A lysine on a β-strand, flanked by a glutamate and a proline, gave this site on β-L-arabinobiosidase (HypBA2) from Bifidobacterium longum subsp. longum its character: opposite charges beside a nonpolar ring. The binder was an antibody Fv, with heavy (HC) and light (LC) chains each numbered sequentially. All structures and binding effects were model predictions, and experiments might show otherwise.

Target sequence: TNVDSASKSTTNVAKDADVTGTTYAEKDTNYPAKNAVDGKTVMESFWGTKGSENKTDTLNIKFKDGKQKIDDIRLYFYQSSSSQTISGYAEPANYKLEYQKDDGTWAPIADQVRTPNYAGANYNRIQFTPVETTTIRVTFTPQAGMAVGVKEIEAYNT

Starting Fv: VH: QVQLVQSGAEVKKPGASVKVSCKAFGYTFTGHYLHWVRQAPGQGLEWVGWINPYSGDTNYAQKFQGRVTMTRDTSISTAYMELSRLRSDDTAVYYCARVRWGYDAFDIWGQGTMVTVSS VL: DIQMTQSPSSVSASVGDRVTIACRASQSISSYLNWYQQRPGKAPQLLIYAASSLQSGVPSRFSGSGSGTDFTLTINSLQPEDFATYYCQQSYYTPWTFGGGTKLEIK

The predicted pose of the binder on its target:
């Protein structure tokens, strides 16, 4: 019997994803893109965009197990706190979520419910009409004068 | 029924201020950004800015910086746009519009508010 | 800022015709391109979102295509109610910007 096409997963399918399509990483790689998919949400393990001259930077997530059905993304941003602060990083001003279609082109993930509706808090949960894809990407617009840090991105089929 | 209902037409003199309201019905007011877009008579559409009704954060087009203030009152699901130091080229229909997350398009528009600035 | 260039600025056509309107962005906007119809004296209405997705309630004679910088709105078999002004708009990066509009007139 074939049950995998209808199955839901409680597994984070973004963990250990291929991030080589990512547009920027800080020079000398203290904060490489792989930190966003390593399963750690601690403040010292994040992908950082400090030093980027790009107006936006894109984190590219190709799932290690190929095509997945997803409807739930969780973003954990680096955020200033009284206990630990790295200069020049703050939550993004905006982020856009896209998935790759079978023909290789990109489409916005539609019908998103964002909790909360601003970048911040403990994490941002984005629920949406399910998509089937091998690859997602998130494009971040930084706050003026700041860089973006992403501690983790998770993807689920809930 | 999802809709945005705006306040009525205004006639103002140069140098005055105007405050246009936009009341939301039929959806969770704080769950979507509201944008303001204007259209001078016989002209195209011009983006003024947005407000996040949840946080109160705003973003204004540079042309309006220092003259526009966008606010909201979440208890009555109403957004406001105030434009100060009015001049004749501010004469336009002012629209509020809702944005849905994901495709980031203006899916619901208010009926528009005509603001006429004349001496 | 991302500039949106629409062409033509006006087009004259007959009921039943096929009309194509072009929109070009000054830099890539992925698929964050929306099309609006505005009838005289009315607020704009969303026709197409995400370059090619049809808004609920919009007739199937409307279609959109393109990605990146070059986009097209197509109206097949024009109806009398389609004579209006059409705007493209990018939502990729603020400030969100509109094309100059295309007025579709009866021939």
């Amino acid at each position: 019997t074939n049950v995998d096409s209808a199955s839901k997963s409680t597994t984070n399918v973004a963990k250990d994803a291929d991030v080589t399509g990512t547009t920027y990483a800080e020079k000398d790689t203290n904060y490489p893109a792989k930190n966003a998919v390593d399963g750690k949400t601690v403040m010292e393990s994040f992908w950082g965009t400090k030093g980027s001259e790009n107006k936006t930077d894109t984190l590219n997530i190709k799932f290690k197990d190929g095509k997945q059905k997803i409807d739930d993304i969780r973003l954990y941003f680096y955020q200033s706190s009284s206990s630990q602060t790295i200069s020049g990083y703050a939550e993004p001003a905006n982020y856009k979520l896209e998935y790759q279609k079978d023909d290789g082109t990109w489409a916005p993930i539609a019908d998103q419910v964002r909790t909360p509706n601003y970048a911040g808090a403990n994490y941002n949960r984005i629920q949406f009409t399910p998509v089937e894809t091998t690859t997602i990407r998130v494009t971040f617009t930084p706050q003026a004068g700041m860089a973006v840090g992403v501690k983790e991105i998770e993807a689920y089929n809930t | 029924q999802v809709q945005l209902v705006q306040s009525g037409a205004e006639v103002k003199k140069p140098g005055a201020s105007v405050k246009v309201s936009c009341k939301a019905f039929g959806y969770t007011f704080t769950g979507h950004y509201l944008h303001w877009v204007r259209q001078a008579p016989g002209q195209g559409l011009e983006w003024v800015g947005w407000i996040n009704p949840y946080s109160g954060d705003t973003n204004y087009a540079q042309k309006f910086q220092g003259r526009v203030t966008m606010t909201r009152d979440t208890s009555i699901s109403t957004a406001y746009m105030e434009l100060s130091r009015l001049r004749s080229d501010d004469t336009a229909v002012y629209y509020c519009a809702r944005v849905r997350w994901g495709y980031d398009a203006f899916d619901i528009w208010g009926q528009g508010t005509m603001v006429t600035v004349s001496s | 800022d991302i500039q949106m260039t629409q062409s033509p600025s006006s087009v004259s056509a007959s009921v039943g015709d096929r009309v194509t309107i072009a929109c070009r962005a000054s830099q890539s906007i992925s698929s964050y391109l929306n099309w609006y119809q505005q009838r005289p004296g009315k607020a704009p209405q969303l026709l197409i979102y995400a370059a090619s997705s049809l808004q609920s309630g919009v007739p199937s004679r409307f279609s959109g295509s393109g990605s990146g910088t070059d986009f097209t709105l197509t109206i097949n078999s024009l109806q009398p109610e389609d004579f209006a002004t059409y705007y493209c708009q990018q939502s990729y990066y603020t400030p969100w910007t509109f094309g100059g509009g295309t007025k579709l007139e009866i021939k």

That lysine, target K96, began in a salt bridge with HC D104 and a hydrogen bond with the backbone of LC S91, while LC Y32 lay across target K96, E98 and P108. Further along, HC R100 paired with target D111, HC W101 rested on target R114, and HC Y54 on target Y118. Each mutant was compared with its parent, the best design up to that point.

The first mutant, HC Y54N with LC S53R, ranked far worse than the parent. In CDR-H2, a short amide replaced the ring that had lain against target Y118; in CDR-L2, a long cation replaced a serine with no steady partner. The mutant could not be placed reliably on the target, so neither new residue could be assigned contacts.

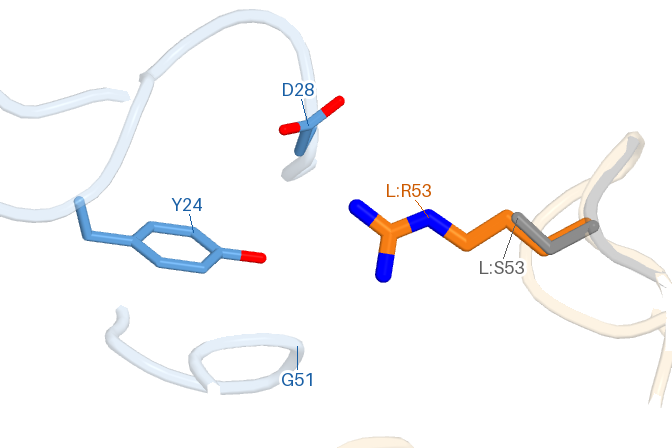
LC S53R near target Y24, D28 and G51, with the parent laid onto the new pose, the old side chain gray, the new one orange and target residues blue. Here and below, any dashes link polar atoms that lie close in one sampled model; only those that persist from model to model count as bonds in the text.

HC Y54N with HC D57E was a much poorer predicted binder. The second mutation lengthened a CDR-H2 acid that had made no stable contact, and preserved its charge. The binding pose was again uncertain, which cast suspicion on the shared loss of tyrosine without isolating it.

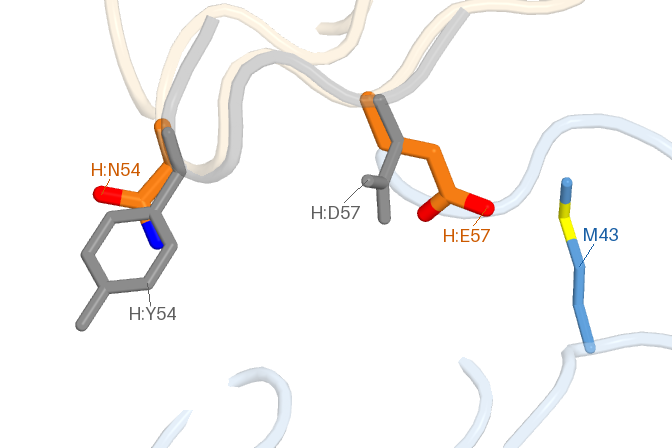
HC Y54N and HC D57E with target M43, the parent superposed on the new pose.

Combining HC Y54N with LC S28D was strongly disfavored by the calculation. The CDR-L1 serine had not engaged the target, and no dependable arrangement emerged to show what its acidic replacement did.

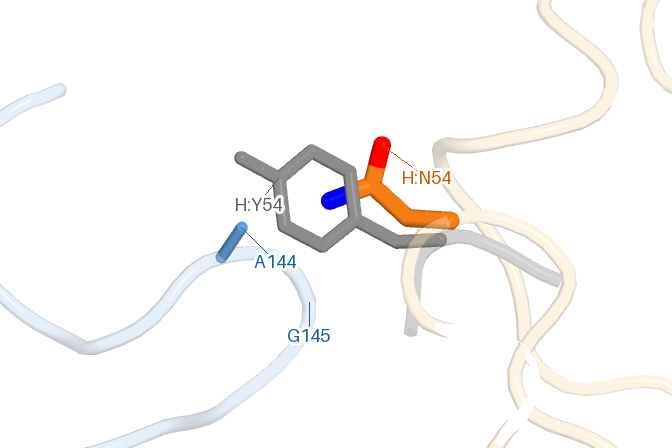
HC Y54N with target A144 and G145, the parent overlaid on the new pose.

The pairing of HC Y54N and LC A50Y also ranked far worse. The small CDR-L2 alanine had fitted against target P108, where a phenol ring may have been too bulky. With the pose unresolved, however, crowding could not be separated from the effect of the HC mutation.

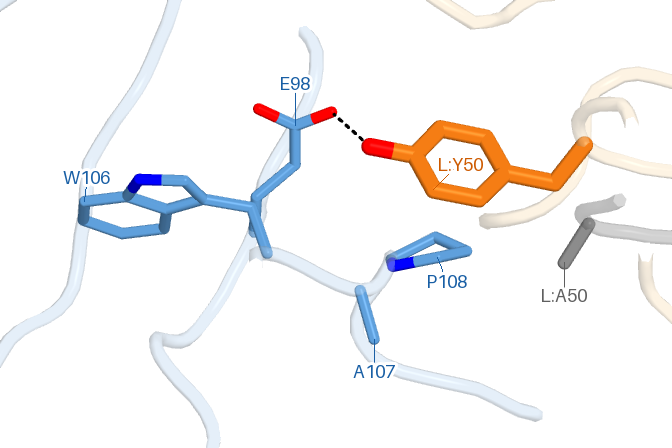
LC A50Y with target E98, W106, A107 and P108.

HC Y54N with HC D57Y was a slightly better predicted binder and became the parent. HC N54 still lay against target Y118, and HC Y57 grazed target A93, where the aspartate had made no lasting contact. HC W101 also gained packing against target N117 and a hydrogen bond to its backbone. Asparagine could therefore serve at HC 54. Comparison with the glutamate mutant suggested that the residue at HC 57 mattered here, although so faint a contact hardly explained the difference.

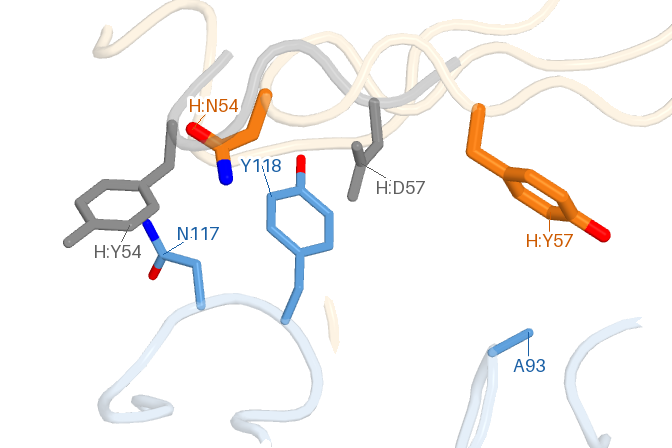
HC Y54N and HC D57Y with target A93, N117 and Y118.

The reversion HC Y57D, together with LC S53Y, was heavily disfavored by the calculation. It removed the light touch on target A93 and put a ring at a previously unengaged CDR-L2 position. No trustworthy pose was available to apportion the loss.

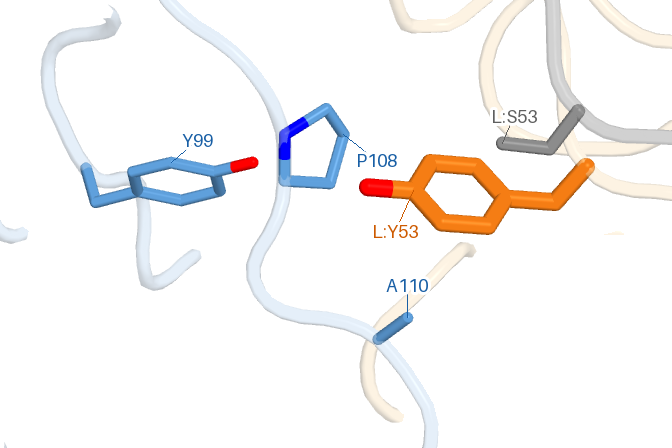
LC S53Y with target Y99, P108 and A110.

With HC Y57D and LC T94F, the Fv was a far poorer predicted binder. The restored aspartate brushed target Q143, whereas the tyrosine had brushed A93. In CDR-L3, the backbone hydrogen bond from LC T94 to target K55 gave way to phenylalanine packing on target T141. Trading a polar bond for nonpolar contact may have been costly, but neither mutation was tested alone.

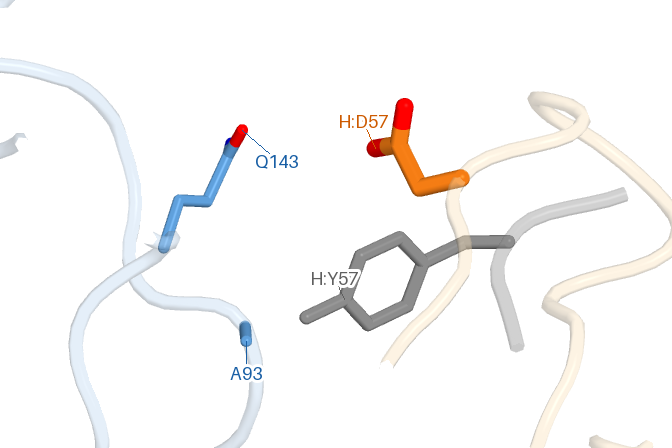
HC Y57D with target A93 and Q143.

HC Y57D with LC Y32W ranked about level with the parent, which was retained. HC D57 again skimmed target Q143. The CDR-L1 indole covered target K96, E98 and P108 as the phenol had, and added a hydrogen bond to E98, while LC Y93 gained contact with target K55. This patch apparently accepted either aromatic ring, and losing HC Y57 did not always bring a net penalty.

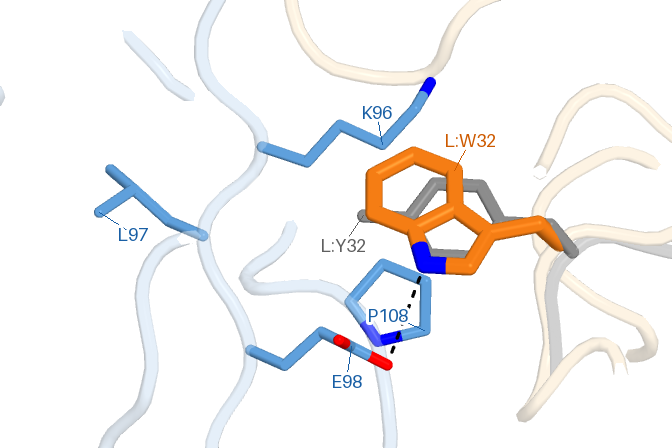
LC Y32W with target K96, L97, E98 and P108.

A mutant combining HC Y57D with LC Q27E, S53R, Y92W and T94Y ranked slightly better, and all five mutations were carried forward. Previously idle positions came into play: LC E27 formed a salt bridge with target K55, and LC R53 leaned on target A110. LC W92 settled against target K96 and T139, which the tyrosine had only skirted, plausibly because the broader ring covered more of the lysine's hydrocarbon stem. LC Y94 gave up the backbone bond to target K55 and just reached N94, and HC D57 had no steady partner.

The pose shifted as well. HC R100 regained its salt bridge with target D111, and the backbones of HC G31 and G102 bonded to target N117 and D111, respectively. HC W101 lost its packing on target R114 and its bond to N117, and HC Y33 lost a bond to the backbone of target A93. The small net gain could be credited to no single mutation.

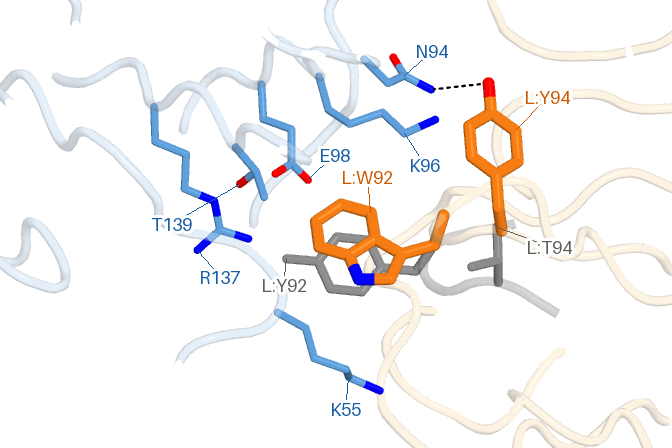
LC Y92W and LC T94Y with target K55, N94, K96, E98, R137 and T139.

LC W96Y alone gave a better predicted binder, which became the parent. The CDR-L3 tryptophan had made no consistent contact, whereas tyrosine hydrogen-bonded to target N94, its terminal hydroxyl presumably reaching an amide that the indole could not. Meanwhile HC Y103 gained bonds to the backbone of target I109 and D111, as HC G102 lost its main-chain bonds to target D111 and Q112. The benefit belonged to one mutation, but may have arisen partly through this rearrangement of CDR-H3.

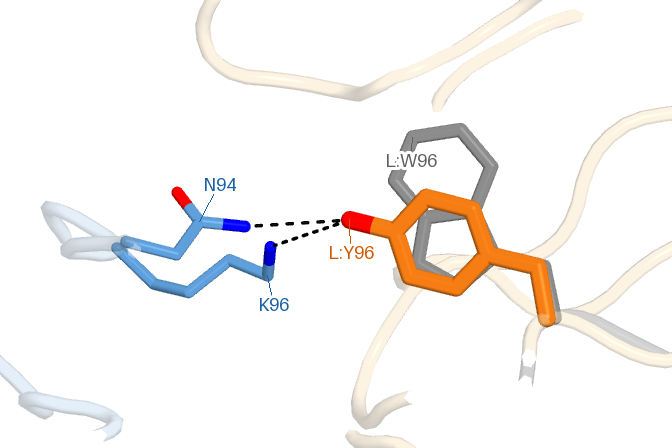
LC W96Y with target N94 and K96.

HC R100P with the reversion LC Y96W was neither favored nor disfavored, and was not kept. The CDR-H3 arginine had by now been only in glancing contact with target D111, and proline made no steady contact. The bond from LC 96 to target N94 vanished, as did that from HC G31 to target N117, and HC N54 moved from target Y118 to N117. New contacts, from LC S31 to the backbone of target W106 and from LC W92 to target E98, may have compensated.

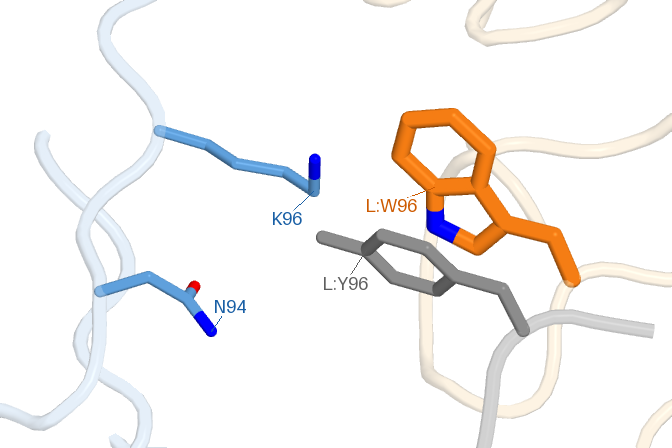
LC Y96W with target N94 and K96.

HC R100W with HC G102A left the ranking essentially unchanged, so the parent stood. Tryptophan found no stable partner in place of the arginine's marginal one. Alanine packed against target Q112, where glycine had only grazed K96, Q112 and R114. Further contacts from HC T30 to target Y118, and from HC W101 to target A93 and N117, brought no net advantage.

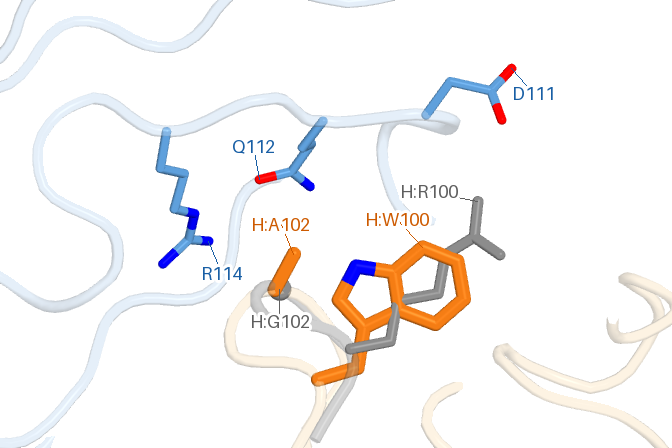
HC G102A and HC R100W with target D111, Q112 and R114.

On its own, HC R100Y was a comparable predicted binder and was likewise set aside. The faint contact with target D111 disappeared, along with HC Y103 packing on target P108 and a bond from LC Y32 to the backbone of target L97. Similar results with proline, tryptophan and tyrosine suggested that the HC 100 side chain contributed little in this pose.

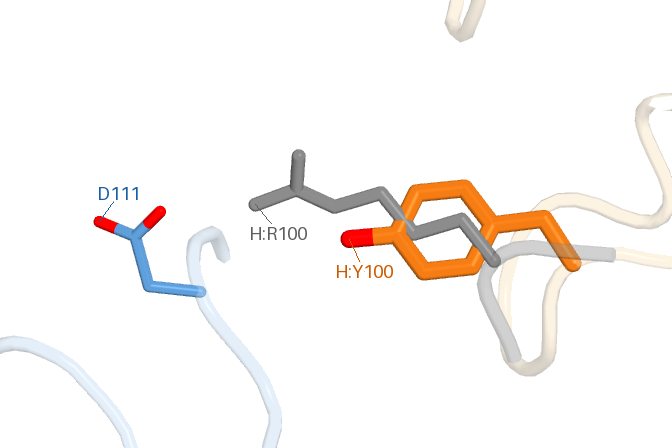
HC R100Y with target D111.

The triple mutant HC H32Y, W101H and G102A was strongly favored by the calculation and replaced the parent. In CDR-H1, tyrosine packed against target N117, which histidine had scarcely reached. The smaller ring of HC H101 stayed on target N117 and Y118 but left R114, and HC A102 again met target Q112. HC Y103 added a bond to the backbone of target Q112, while LC Y32 lost its bond to target L97. The alanine had already appeared in a mutant with no net gain, so the ring exchanges probably mattered, either by themselves or in concert with it.

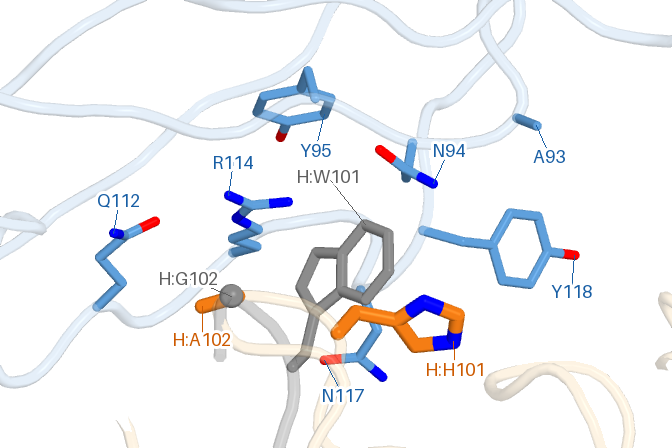
HC W101H and HC G102A with target Q112, R114, N117, Y118 and nearby residues.

This mutant was the best design overall, a far better predicted binder than the starting Fv, with a confidently modelled interface. It carried HC H32Y, Y54N, W101H and G102A, and LC Q27E, S53R, Y92W, T94Y and W96Y.

Final Fv: VH: QVQLVQSGAEVKKPGASVKVSCKAFGYTFTGYYLHWVRQAPGQGLEWVGWINPNSGDTNYAQKFQGRVTMTRDTSISTAYMELSRLRSDDTAVYYCARVRHAYDAFDIWGQGTMVTVSS VL: DIQMTQSPSSVSASVGDRVTIACRASESISSYLNWYQQRPGKAPQLLIYAASRLQSGVPSRFSGSGSGTDFTLTINSLQPEDFATYYCQQSWYYPYTFGGGTKLEIK

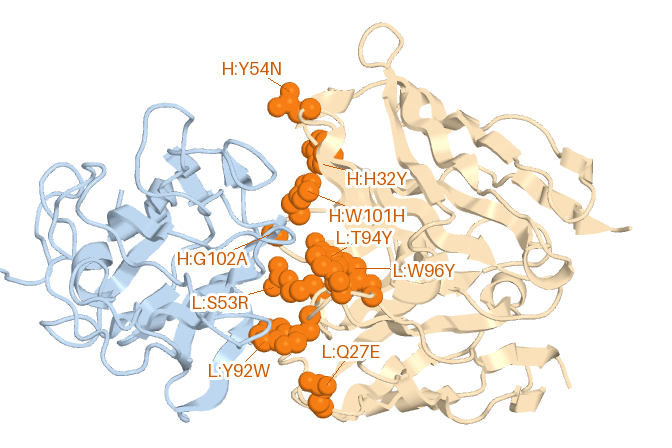
The final complex, with the target pale blue, the binder pale orange and side chains that differ from the start as orange spheres.

Taken together, the predictions favored aromatic cover on two patches. Around target K96, E98, P108 and T139, this came from LC Y32 and W92, supported by hydrogen bonds from LC S30 and the CDR-L3 backbone, with LC Y93 nearby on target K55, T56 and T141. At target N117 and Y118, it came from HC Y32, Y33 and the compact H101, with backbone bonds from HC T30 and G31. The target loop from I109 to Q112 suited a small alanine at HC 102, a hydrogen-bonding tyrosine at HC 103, and an arginine at LC 53, which ended in a salt bridge with target D111. Tyrosine was preferred over tryptophan at LC 96, although LC Y94 supplied the bond to target N94 in the final complex.

The calculation gave no reward for bulk at HC 100. It disfavored mutants bearing tyrosine at LC 50 or 53, phenylalanine at LC 94, aspartate at LC 28 or glutamate at HC 57, though none of these was tested alone. All shared HC N54 without HC Y57, a combination that ranked far worse in several settings and was tolerated only when LC 32 or LC 92 carried tryptophan against target K96.